The target is glutaredoxin from Actinomycetes.

Target sequence: MAGEADEVRVYWRPGCPFCYALRLGLRLRRLPLPLRETNIWEDASAAGRVREITGGDETVPTVVVGSTTMVNPRPGAVVAAARSAC

Starting antibody Fv, numbered sequentially along each chain: VH: EVQLLESGGGVVQPGGSLRLSCAASGFTFEYSVMNWVRQAPGRGLEWVSAIYGEDDRTYYADSVKGRFTISRDNSKNTLYLQMNSLRAEDTAVYYCAKIKYFRQGYIYTPRIAYWGQGTLVTVSS VL: DIVMTQSPLSLPVTPGEPASISCRSSQSVLDAFGLNYLDWYLQKPGQSPQLLIYLASNLLSGVPDRFSGSGSGTDFTLKISRVEAEDVGVYYCMQDRHGILTFGQGTRLEIK

All structures and binding effects described here are predicted by computation, not measured in the laboratory.

The first mutant carries VH Tyr101Trp, in CDR-H3, where the tyrosine rests against Glu52 and Ile53 on a target helix. In the model, the change seems to help. Tryptophan keeps both contacts and adds target Thr69 on a strand, so its larger ring probably bridges the two elements better. Although VH Tyr31 loses a hydrogen bond and VH Glu54 a salt bridge, this mutant becomes the parent.

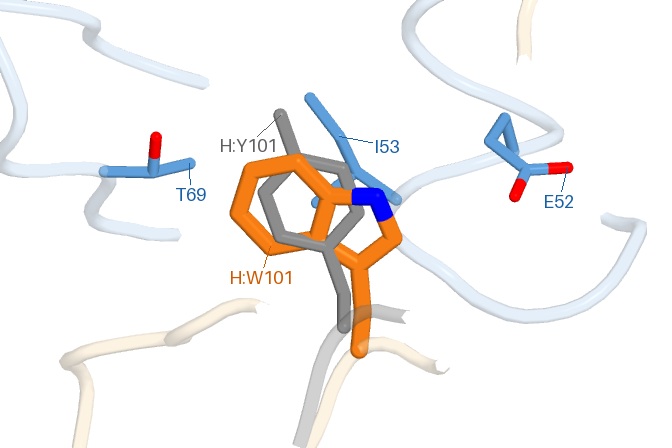
VH Tyr101Trp beside target Glu52, Ile53 and Thr69, with the old side chain gray, the new one orange and the target's residues blue. In every panel, a dashed line is a polar contact in that particular model; some don't hold up in repeat predictions, and the text doesn't count them.

VH Ser32Asp replaces a CDR-H1 serine that only grazes target Glu52. Following this edit, the complex shows impaired predicted binding. The aspartate puts a negative charge close to the glutamate, and repulsion is the likely cost. The parent stays.

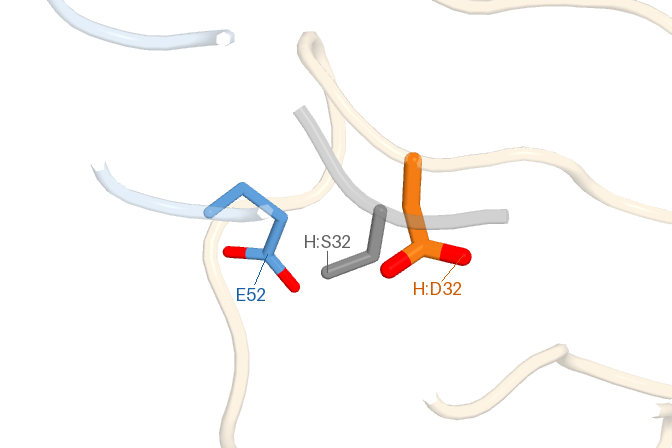
VH Ser32Asp with target Glu52.

The next mutant pairs VH Glu54Asp with VH Tyr106Leu. Glu54, in CDR-H2, forms a salt bridge with target Arg49. Tyr106, in CDR-H3, lies against target Met70 and Ala77 and makes a backbone hydrogen bond with Val71. With these edits, predicted affinity falls sharply, and the pair is dropped. The model finds no reliable binding arrangement, so the shorter acid, the lost ring or both could be responsible.

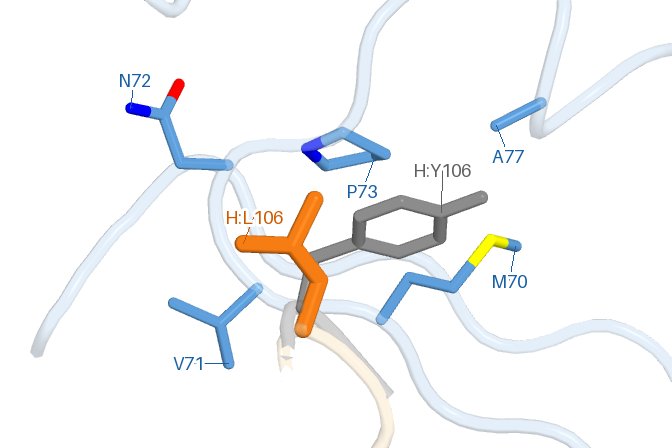
VH Tyr106Leu with target Met70, Val71, Asn72, Pro73 and Ala77.

VH Tyr59Lys comes with VH Tyr108Ile. Tyr59, in CDR-H2, contacts target Ala2, while Tyr108, in CDR-H3, covers target Ile53, Thr69 and Val71 and bonds to the Thr69 backbone. Introduced together, the edits severely impair modelled binding and are not kept. Lys59 hardly reaches Ala2, and VH Trp101 loses target Thr69, but Ile108 retains all the tyrosine's partners. Isoleucine may fill that surface less well than a flat ring, though the two edits cannot be separated.

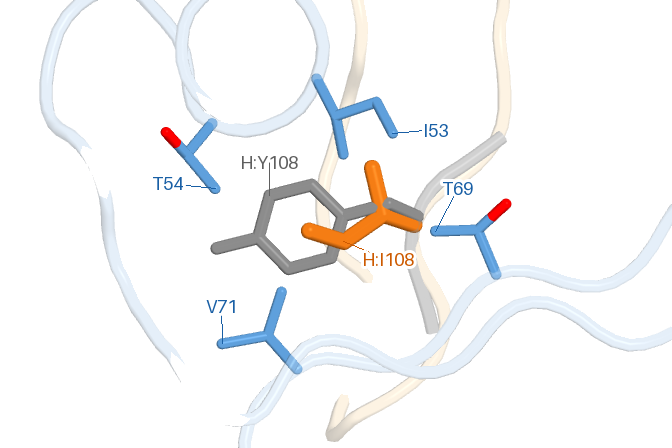
VH Tyr108Ile with target Ile53, Thr54, Thr69 and Val71.

VH Tyr106Trp, on its own, enlarges the ring that sits on target Met70 and Ala77. The predicted interaction suffers badly, and the tyrosine stays. No dependable model of the complex emerges. The double ring may be too bulky for a site where the backbone also bonds to target Val71.

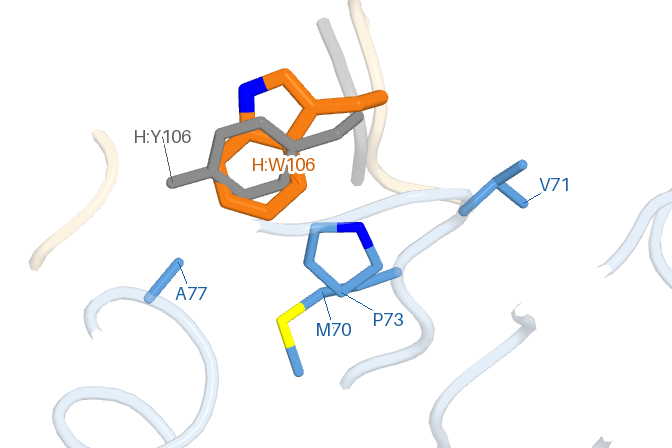
VH Tyr106Trp with target Met70, Val71, Pro73 and Ala77.

VH Tyr52Arg changes a CDR-H2 residue that has no consistent contact with the target. Relative to the parent, it strengthens the computed association. The arginine only brushes target Gly66, and VH Glu54 loses its salt bridge to target Arg49, so the contacts do not explain the gain. This mutant becomes the parent.

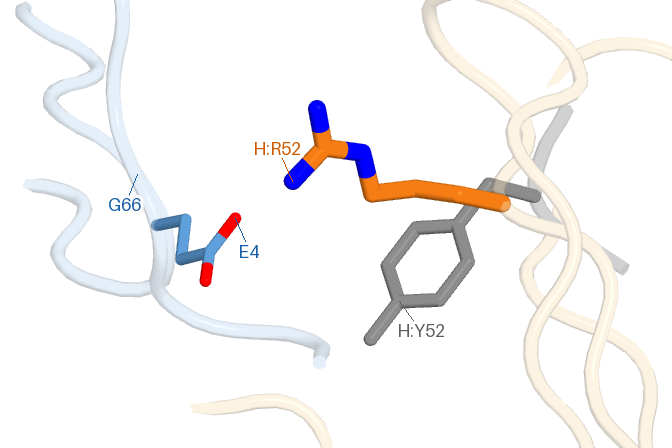
VH Tyr52Arg with target Glu4 and Gly66.

VH Asp55Asn removes a charge from another CDR-H2 position with no steady partner on the target. The change seems to hurt predicted binding and is discarded. Asparagine finds no partner either. VH Ile107 loses its packing against target Met70, but nothing clearly links that to the edit.

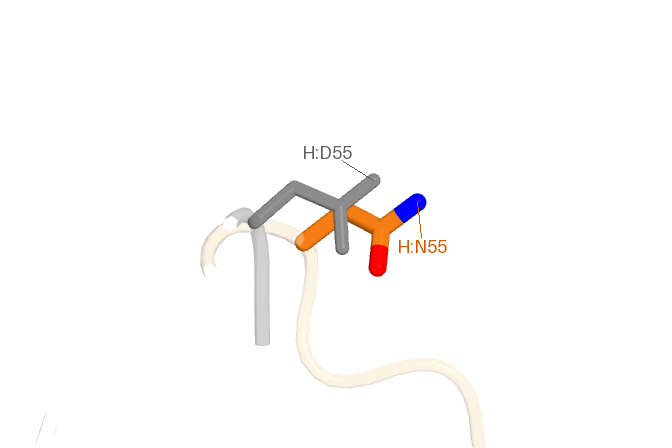
VH Asp55Asn, with no target residue near enough to be drawn.

VH Tyr31Arg is combined with VH Tyr108Ser. Tyr31, in CDR-H1, lies along the target helix at Ser45, Gly48, Arg49 and Glu52, and Tyr108 covers target Ile53, Thr69 and Val71. Following these edits, the modelled complex shows weaker binding, and the parent stands. Arg31 makes only glancing contact with target Arg49. Ser108 keeps the backbone bond to Thr69 and adds a hydrogen bond to the Ile53 backbone, but gives up the packing. The new bond probably cannot make up for the lost aromatic surface, though each edit's share is unknown.

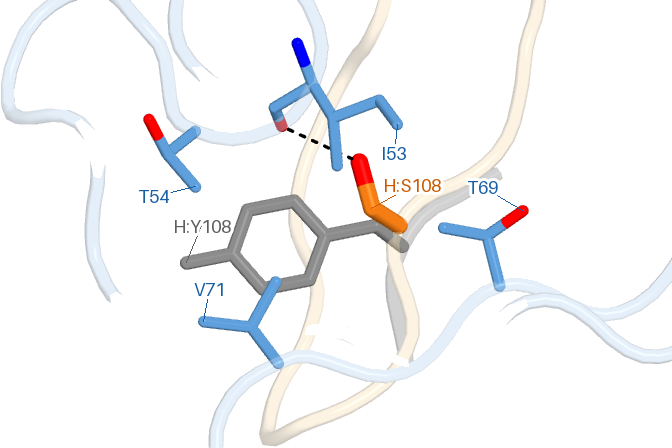
VH Tyr108Ser with target Ile53, Thr54, Thr69 and Val71.

VH Trp101Tyr restores the starting residue where tryptophan spans target Glu52, Ile53 and Thr69. With this edit, predicted affinity falls. Tyrosine packs against Ile53 alone. VH Ser32 gains a hydrogen bond to target Glu52 and VH Glu54 regains its salt bridge, but these apparently do not replace the larger ring's coverage. Tryptophan is retained.

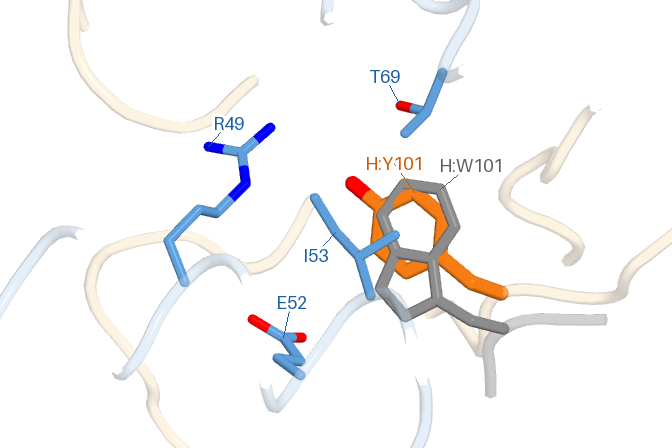
VH Trp101Tyr with target Arg49, Glu52, Ile53 and Thr69.

VH Ser32His and VH Lys98Arg both face target Glu52, which the serine grazes and the CDR-H3 lysine holds in a salt bridge. In this binder, the pair impairs computed binding and is set aside. His32 packs against Glu52 and hydrogen-bonds to it, while Arg98 scarcely reaches it. Losing the salt bridge is a plausible cause, whether arginine fits poorly or histidine displaces it.

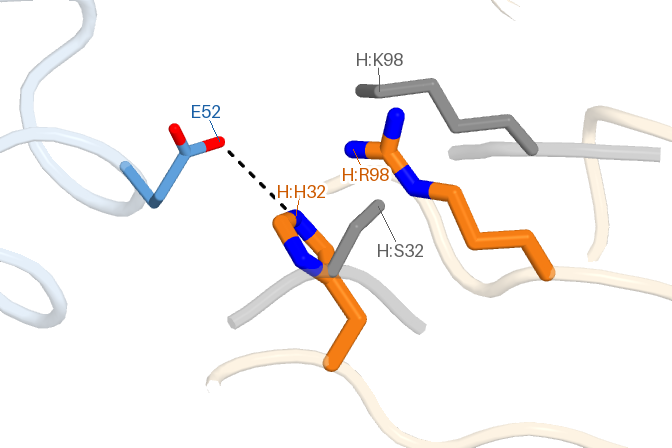
VH Ser32His and VH Lys98Arg with target Glu52.

VL Phe33Gly removes a CDR-L1 ring that rests on Ala80 and Ala81 of another target helix. The modelled interaction suffers greatly, so phenylalanine stays. Glycine makes no lasting contact, and the new contacts from CDR-H2 to target Glu4 do not compensate. The small alanines likely offer a flat, nonpolar surface that needs a large side chain to cover it.

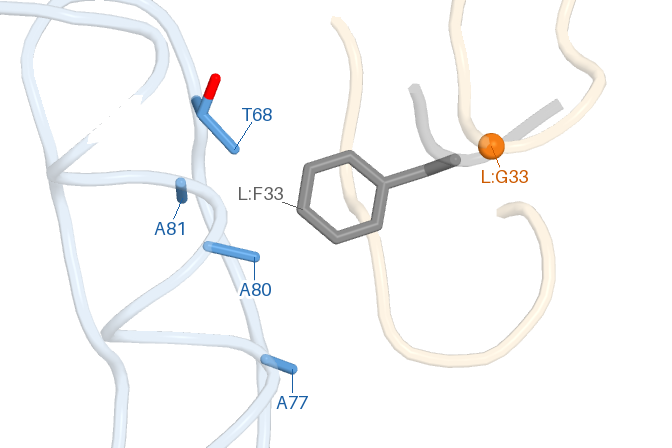
VL Phe33Gly with target Thr68, Ala77, Ala80 and Ala81.

VH Tyr106Phe arrives with VL Ala32Val. The tyrosine sits on target Met70 and Ala77, and the CDR-L1 alanine just reaches target Ser84. Relative to the parent, the pair greatly strengthens the predicted association. Phe106 keeps the packing and the backbone bond to target Val71, Val32 lightly touches target Ala80 and Ser84, and VL Phe33 extends onto target Ala77. Removing a hydroxyl and adding nonpolar bulk may both suit this hydrophobic patch, but neither edit is tested alone. Both pass into the new parent.

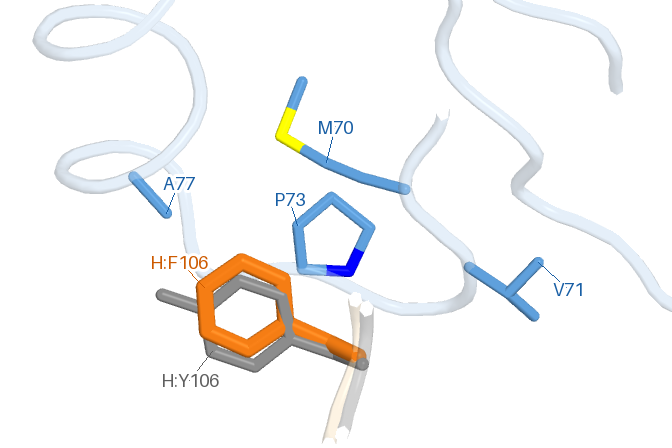
VH Tyr106Phe with target Met70, Val71, Pro73 and Ala77.

VH Trp101Tyr is tried on this parent, where tryptophan still contacts target Glu52, Ile53 and Thr69. The change seems to hurt in the model and is not adopted. Tyrosine holds the two helix residues but misses Thr69, again suggesting that reaching the strand matters.

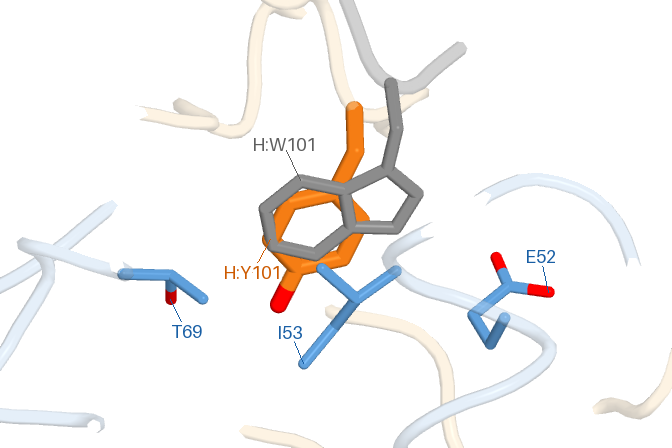
VH Trp101Tyr with target Glu52, Ile53 and Thr69.

VH Ile107Lys alters a CDR-H3 residue in light contact with Thr68, Thr69 and Met70 on the target strand. Following the edit, predicted binding is severely impaired, and isoleucine stays. The complex cannot be modelled with confidence. Both flanking residues bond to the strand's backbone, and a charged, flexible lysine may disturb a pairing that β-branched isoleucine supports.

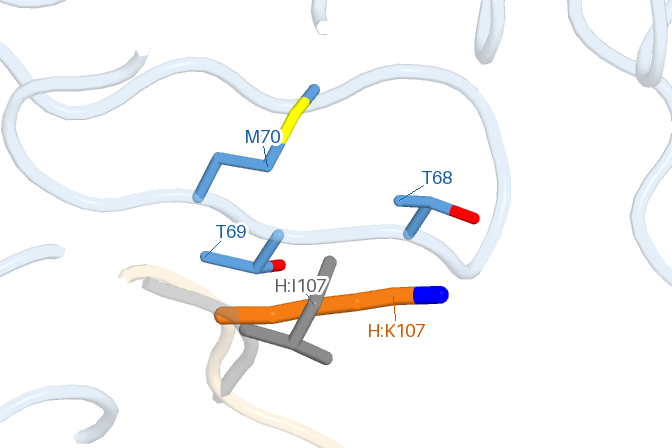
VH Ile107Lys with target Thr68, Thr69 and Met70.

VH Thr28Asp is paired with VH Trp101Tyr. The CDR-H1 threonine has no regular target contact, while the tryptophan spans target Glu52, Ile53 and Thr69. With both edits, computed affinity falls, and the parent is unchanged. Asp28 comes near target Arg51 without forming a salt bridge, and Tyr101 again misses Thr69. The tyrosine could account for the decline, as it does alone, leaving the aspartate's effect unclear.

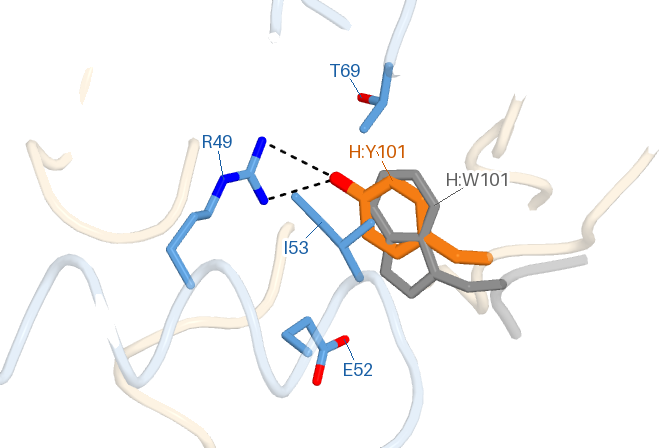
VH Trp101Tyr with target Arg49, Glu52, Ile53 and Thr69.

VH Phe106Arg puts a charge in place of the ring on target Met70 and Ala77. Introduced into the parent, it strongly impairs predicted binding and is rejected. Arginine keeps the backbone bond to target Val71 and adds a hydrogen bond to the backbone of target Asn72, but both packing contacts disappear. Together with the other variants here, this suggests a need for a nonpolar ring of moderate size.

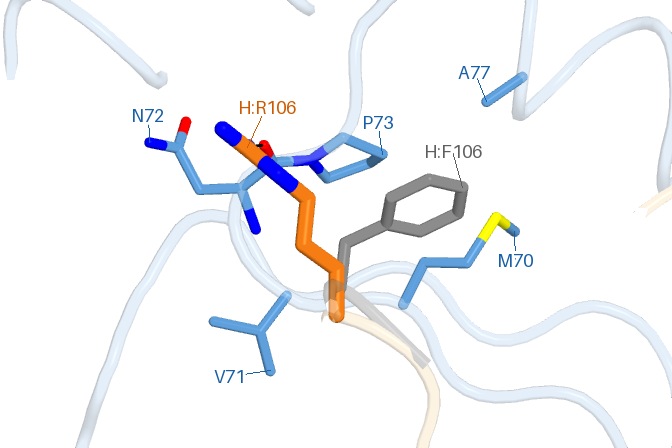
VH Phe106Arg with target Met70, Val71, Asn72, Pro73 and Ala77.

VH Trp101Lys swaps the ring on target Glu52, Ile53 and Thr69 for a positively charged chain. The computed interaction suffers heavily, and tryptophan remains. Lysine only skims Ile53 and Thr69 and forms no salt bridge with Glu52. VH Lys98 also loses its own bridge, and VH Tyr108 its packing on Thr69. Even beside an acidic residue, this position seems to need breadth more than charge.

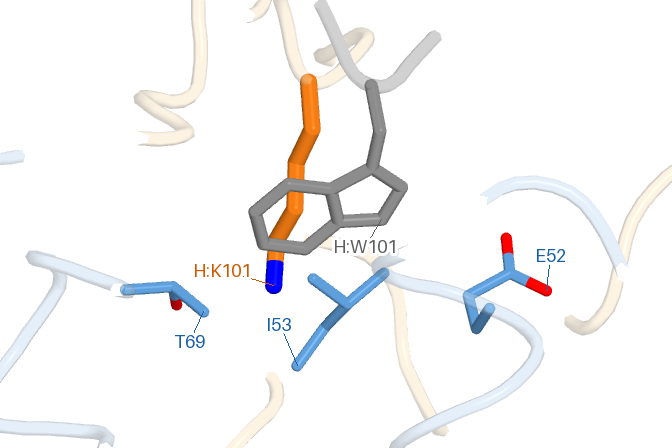
VH Trp101Lys with target Glu52, Ile53 and Thr69.

The best design overall carries VH Tyr52Arg, VH Tyr101Trp, VH Tyr106Phe and VL Ala32Val. It is predicted to bind far better than the starting Fv, with a confidently modelled interface.

Final sequence: VH: EVQLLESGGGVVQPGGSLRLSCAASGFTFEYSVMNWVRQAPGRGLEWVSAIRGEDDRTYYADSVKGRFTISRDNSKNTLYLQMNSLRAEDTAVYYCAKIKWFRQGFIYTPRIAYWGQGTLVTVSS VL: DIVMTQSPLSLPVTPGEPASISCRSSQSVLDVFGLNYLDWYLQKPGQSPQLLIYLASNLLSGVPDRFSGSGSGTDFTLKISRVEAEDVGVYYCMQDRHGILTFGQGTRLEIK

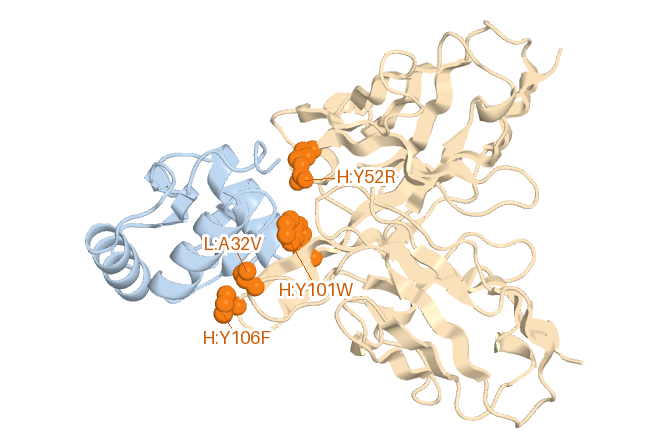
The whole final complex, with the target pale blue, the binder pale orange and the side chains that differ from the start as orange spheres.

Against this target, the predictions favor a CDR-H3 that pairs with the backbone of Thr69 and Val71 and lays aromatic rings on either side. VH 101 does best as tryptophan, spanning target Glu52, Ile53 and Thr69. VH 106 suits a single ring on target Met70 and Ala77, with phenylalanine in the best design, and VH 107 favors isoleucine over lysine. VL Phe33 should keep covering the alanines of the target helix. VH Tyr31 on the Glu52 helix, VH Tyr108 over target Ile53 and Val71, and the VH Lys98 salt bridge to Glu52 also look worth keeping, although each is changed only alongside another edit. VH Arg52 and VL Val32 belong to the favored design, but the first is unexplained and the second is never isolated.

The predictions argue against an acid beside target Glu52, positive charges at VH 101, 106 or 107, tryptophan at VH 106, and trading aromatic packing for an extra hydrogen bond.